# Mutating a minibinder against SKA complex subunit 1

The target is SKA complex subunit 1 from Neognathae, possibly a single domain of it: MKGRLTYDQINAVVQEINKAVVGKYKIMYQPLKSMSVPARNLYHRFMEEENKDTRGVFFIVEADIKEFTQLKLDKRFHSILNILRHCQRLREVRSSKLIRYVIC

The starting design is a 78-residue minibinder: MSVEELERLIEEDPGMREAARNPSEALGLIAREEIESGRRSDEEIRRFVDVVAEYQPSANRARLIREIVEEILRERRQ

The site combines a helical face of the target, from Asn18 to Tyr29, with the Gly56–Phe58 loop and the terminal Ile103 and Cys104. Binder helix 3 lies against the loop and Tyr29, while helix 5 runs along the helical face and also reaches Phe58. Every structure and binding effect described here is computed rather than measured.

## 1. Glutamate 25 to glycine

Glu25, in binder helix 3, rests against target Gly56. The glycine mutant is predicted to bind worse and is dropped.

Gly25 makes no steady contact, and binder Ser24 and Ala31 lose their packing on target Phe58 and Tyr29, respectively. Glycine's flexibility may loosen the helix.

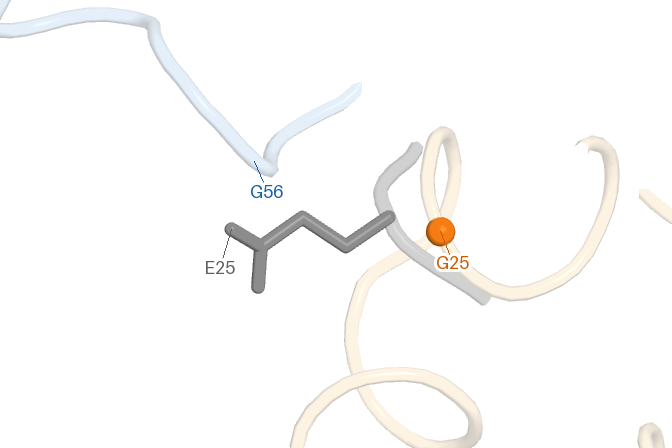
Glutamate 25 to glycine beside target Gly56, with the old side chain gray, the new residue orange and the target blue. These views use one predicted model apiece and draw its polar contacts as dashes; a bond that most other predictions lack is treated as absent in the text.

## 2. Isoleucine 68 to leucine

Ile68, in binder helix 5, sits among target Val22, Tyr25 and Phe58. The model says leucine weakens the interface.

Leu68 trades Val22 for target Lys26 and Tyr29, and binder Ser24, Glu25 and Ala31 lose some packing. Both isomers are hydrophobic, so shape probably makes the difference.

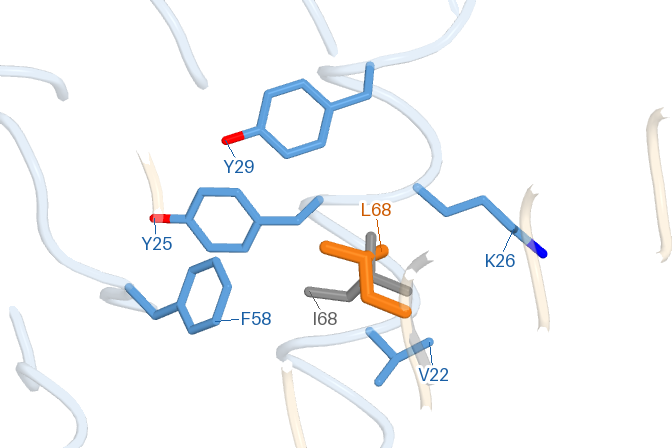
Isoleucine 68 to leucine, with target Val22, Tyr25, Lys26, Tyr29 and Phe58.

## 3. Isoleucine 68 to asparagine

Here an amide replaces binder Ile68 against target Val22, Tyr25 and Phe58. Predicted affinity falls far below that of the best design so far.

No reliable pose emerges. The likely cost is burying a polar group in a largely nonpolar patch.

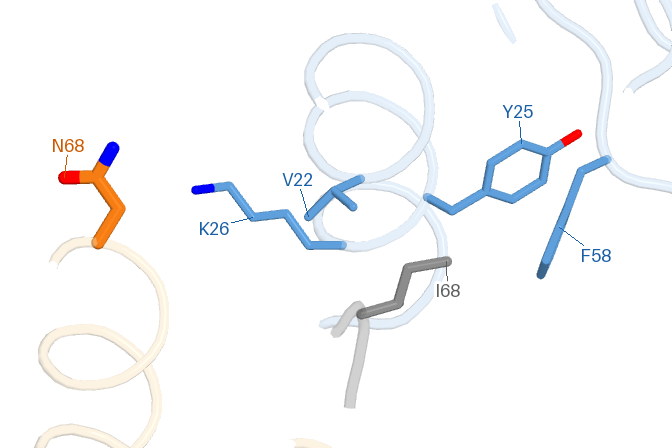
Isoleucine 68 to asparagine, overlaid on the earlier pose, with target Val22, Tyr25, Lys26 and Phe58.

## 4. Leucine 64 to serine

Binder Leu64, a turn earlier in helix 5, contacts target Asn18, Val21 and Phe58. The serine mutant is discarded, with far worse predicted binding.

The model cannot place it confidently. Serine is presumably too small and polar to cover Val21 and Phe58.

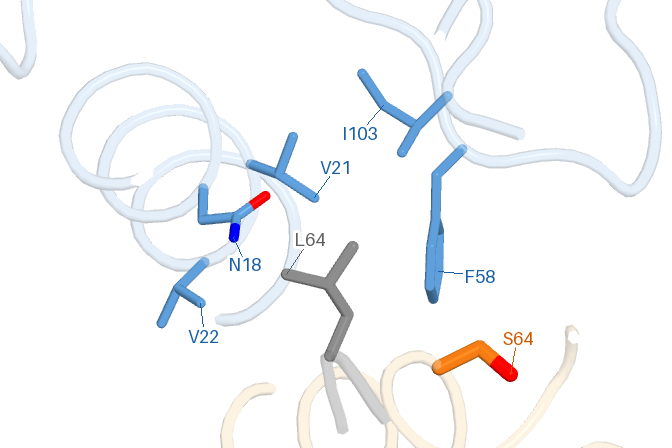
Leucine 64 to serine, overlaid on the earlier pose, with target Asn18, Val21 and Phe58.

## 5. Isoleucine 68 to aspartate

This mutation puts a carboxylate where binder Ile68 meets target Val22, Tyr25 and Phe58. The modelled interface weakens greatly.

The binding mode is uncertain, but stripping water from a charge to fit it among these side chains should be costly.

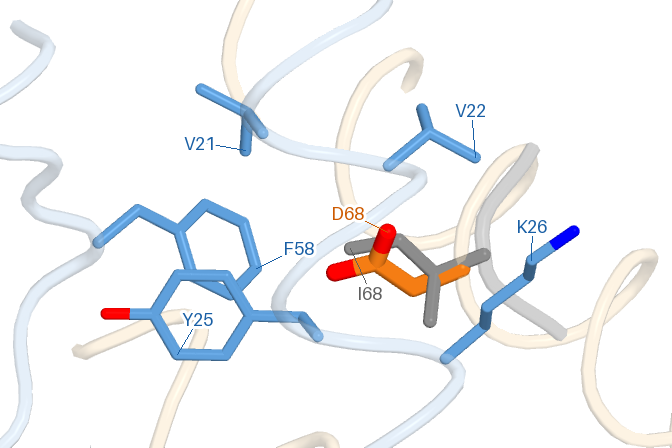
Isoleucine 68 to aspartate, overlaid on the earlier pose, with target Val22, Tyr25 and Phe58.

## 6. Glutamate 71 to tryptophan

Glu71, in binder helix 5, lies against target Val22 and Lys26 and forms a salt bridge with the lysine. With tryptophan, computed affinity drops sharply.

Trp71 touches target Lys26 and Gln30, but the bridge and the Val22 contact are gone, and binder Ala31 and Glu75 lose packing too. Lost charge pairing and added bulk may both contribute.

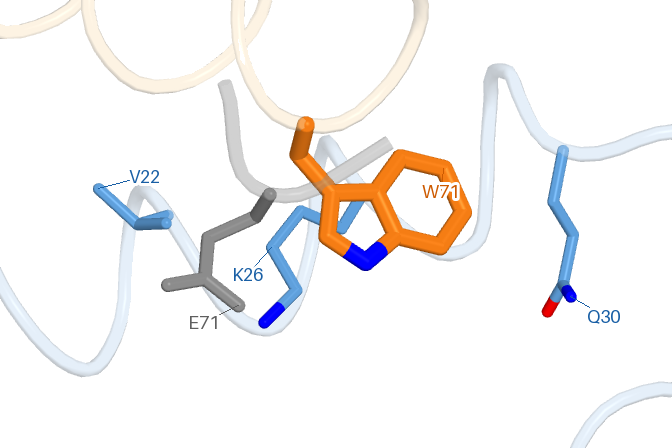
Glutamate 71 to tryptophan, with target Val22, Lys26 and Gln30.

## 7. Alanine 31 to methionine

Ala31, in binder helix 3, touches target Tyr29. The methionine mutant is predicted to bind better and becomes the best design so far.

Met31 keeps that contact, and binder Ile35 now joins it on Tyr29. The longer, flexible side chain probably covers the ring more fully than a methyl group can.

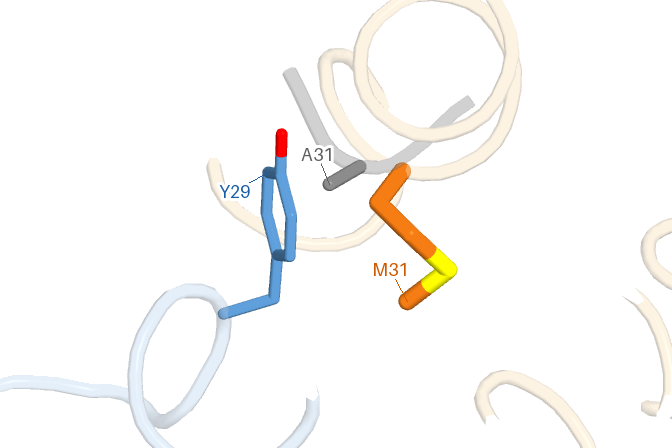
Alanine 31 to methionine, with target Tyr29.

## 8. Glutamate 71 to proline

In the Met31 design, proline replaces binder Glu71, the neighbor of target Val22 and charge partner of Lys26. The model reports a much weaker interface.

There is no trustworthy pose to inspect. Proline removes the charge and lacks the backbone NH a helix needs, so it may also distort helix 5.

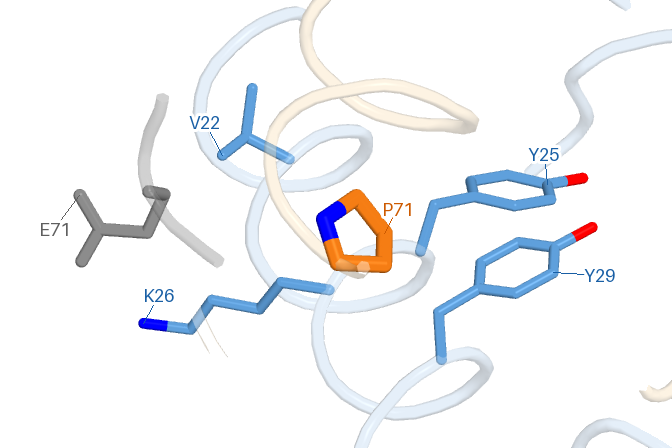
Glutamate 71 to proline, overlaid on the earlier pose, with target Val22, Tyr25, Lys26 and Tyr29.

## 9. Leucine 64 to tyrosine

An aromatic ring takes the place of binder Leu64 against target Asn18, Val21 and Phe58. Predicted affinity is far lower than for the best design so far.

Tyr64 keeps those neighbors, hydrogen bonds to Asn18 and reaches target Ile103. However, binder Ser24 loses its backbone bond to target Gly56, and binder Arg61 leaves Cys104. The local contacts do not explain the drop; perhaps the ring shifts how the binder sits.

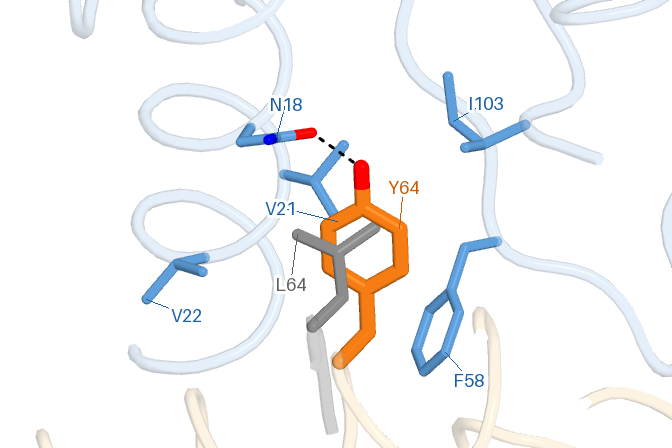
Leucine 64 to tyrosine, with target Asn18, Val21, Phe58 and Ile103.

## 10. Isoleucine 35 to arginine

Ile35, in binder helix 3, leans on target Tyr29. The arginine mutant has better predicted binding, so Arg35 is kept alongside Met31.

Arg35 still contacts Tyr29, extends over target Gln30, Pro31 and Leu32, and hydrogen bonds to the backbone of target Met28. Its long stem and polar tip seem well suited to the end of this target helix, where carbonyls tend to be exposed.

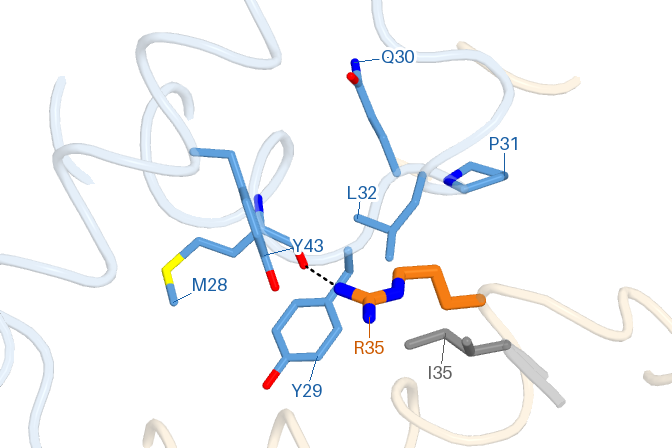
Isoleucine 35 to arginine, with target Met28, Tyr29, Gln30, Pro31 and Leu32.

## 11. Arginine 61 to asparagine

Arg61, in binder helix 5, hydrogen bonds to the backbone of target Ile103 and touches Cys104. Asparagine raises the computed affinity and is carried forward.

Asn61 keeps the hydrogen bond and gives up the Cys104 contact. A shorter, uncharged side chain may be easier to accommodate here, though the contacts alone do not account for the gain.

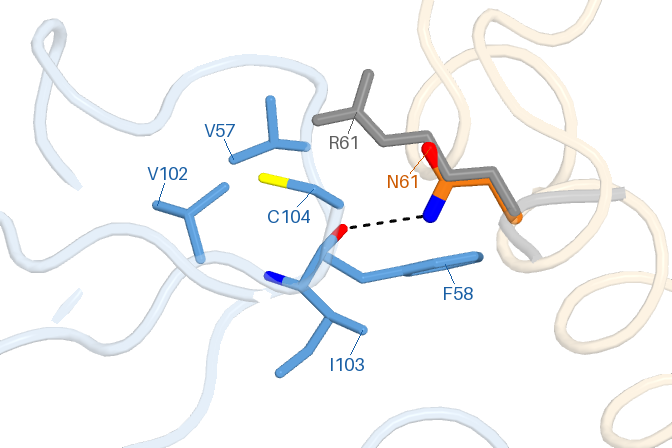
Arginine 61 to asparagine, with target Phe58, Val102, Ile103 and Cys104.

## 12. Asparagine 61 to leucine

Leucine now replaces binder Asn61, whose partner is the backbone of target Ile103. The mutant shows neither gain nor loss in predicted binding, so Asn61 stays.

Leu61 nestles against target Ile103 and Cys104 without the hydrogen bond. Nonpolar contact apparently compensates, consistent with a preference for compact, neutral residues here.

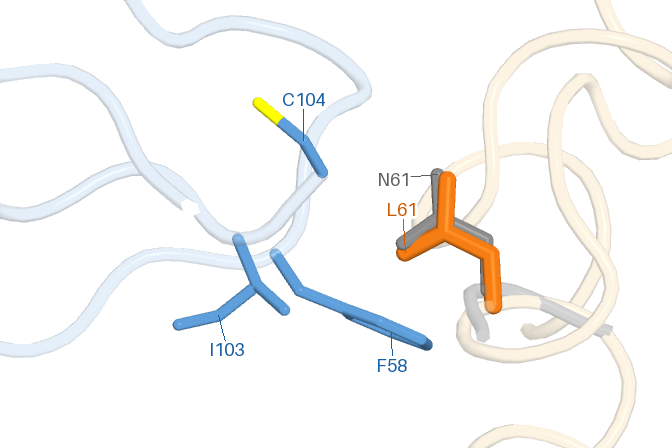
Asparagine 61 to leucine, with target Phe58, Ile103 and Cys104.

## 13. Glutamate 25 to threonine

Binder Glu25, still against target Gly56, becomes threonine. The model finds the interface about as strong as before, and Glu25 remains.

Thr25 only grazes Gly56, and binder Ser24 loses its packing there. Glutamate's contact thus looks dispensable, suggesting that glycine's earlier penalty came from the backbone.

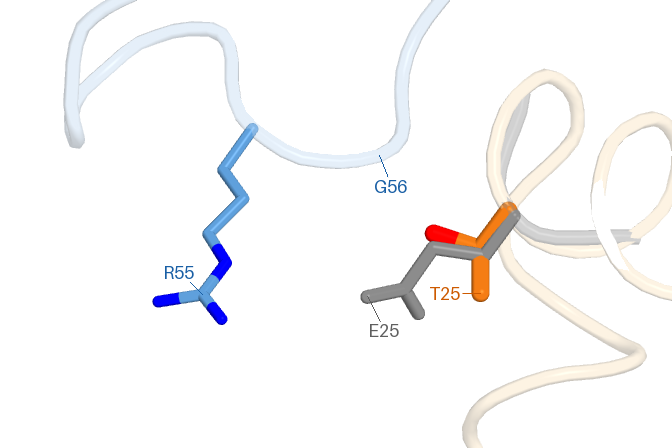
Glutamate 25 to threonine, with target Arg55 and Gly56.

## 14. Glutamate 75 to aspartate

Glu75, in binder helix 5, lies against target Lys26 and forms a salt bridge with it. With aspartate, predicted affinity roughly matches the best design so far, which is retained.

Asp75 preserves both interactions, although binder Glu71 loses its packing on the lysine. Charge seems to matter more than reach.

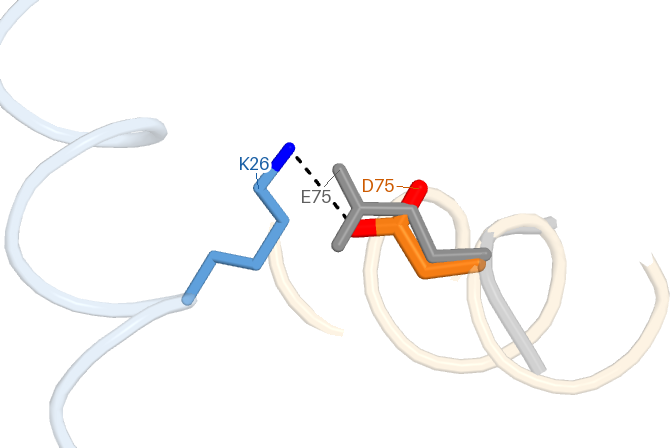
Glutamate 75 to aspartate, with target Lys26.

## 15. Serine 24 to glutamate

Ser24, in binder helix 3, sits on target Gly56, Val57 and Phe58, hydrogen bonding to the backbone of the first two. The glutamate mutant is predicted to bind about equally well and is not adopted.

Glu24 keeps the loop packing and the backbone-to-backbone bond with Gly56. It also touches target Tyr25, which binder Leu27 releases, and hydrogen bonds to target Tyr29, plausibly offsetting the loss of serine's other bonds.

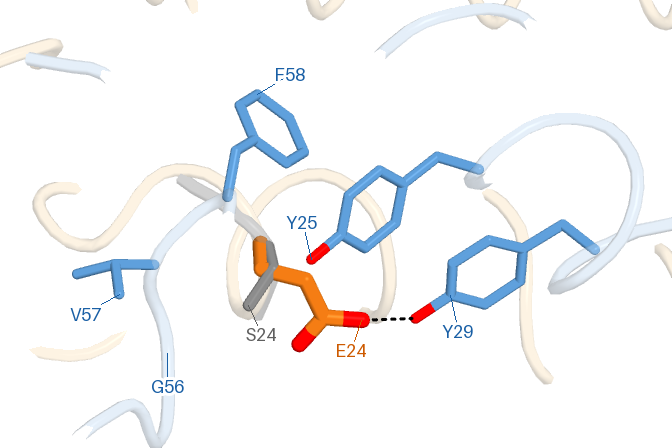
Serine 24 to glutamate, with target Tyr25, Tyr29, Gly56, Val57 and Phe58.

## 16. Serine 24 to leucine

Binder Ser24, hydrogen bonded to target Gly56 and Val57, this time becomes leucine. The modelled interface is far weaker, and serine stays.

Leu24 touches the loop but makes no hydrogen bonds to it, and binder Asn22 and Pro23 lose their contacts there. Binder Glu25 gains a salt bridge to target Arg55, and binder Arg32 reaches target Met28 and Tyr29. Helix 3 appears to resettle at the expense of its hold on the loop.

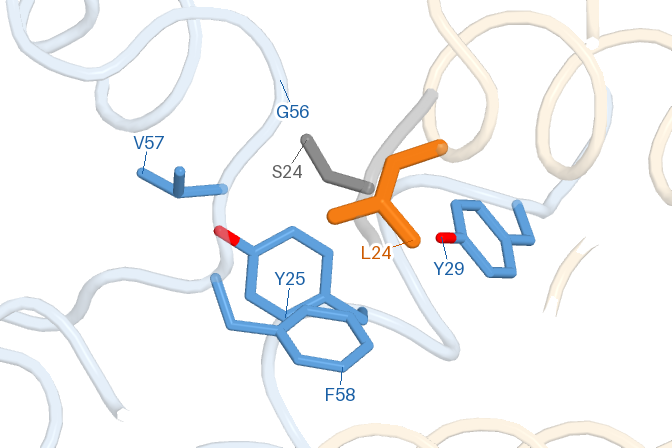
Serine 24 to leucine, with target Tyr25, Tyr29, Gly56, Val57 and Phe58.

## The final design and what the target wants

The best design overall combines alanine 31 to methionine, isoleucine 35 to arginine and arginine 61 to asparagine, and is predicted to bind far better than the start, with a confidently modelled interface.

Its sequence is: MSVEELERLIEEDPGMREAARNPSEALGLIMREERESGRRSDEEIRRFVDVVAEYQPSANNARLIREIVEEILRERRQ

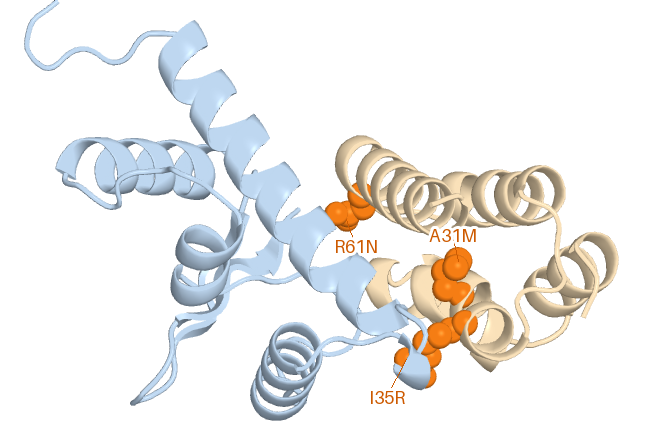
The final complex, with the target pale blue, the binder pale orange and the mutated side chains as orange spheres.

The predictions favor a closely fitted aliphatic core, with binder Leu64 and Ile68 covering target Val21, Val22, Tyr25 and Phe58. Beside it, they favor acidic residues at binder positions 71 and 75 facing target Lys26, with either acid serving at 75.

On binder helix 3, they favor serine or glutamate at 24 for hydrogen bonding at the Gly56 loop, methionine at 31 against target Tyr29, and arginine at 35 reaching the target's Met28 backbone. Binder position 61 accepts asparagine or leucine, and position 25 glutamate or threonine.

The changes to avoid in the binder, by these predictions, are polar residues in the core, tyrosine at 64, even leucine at 68, tryptophan or proline at 71, leucine at 24 and glycine at 25.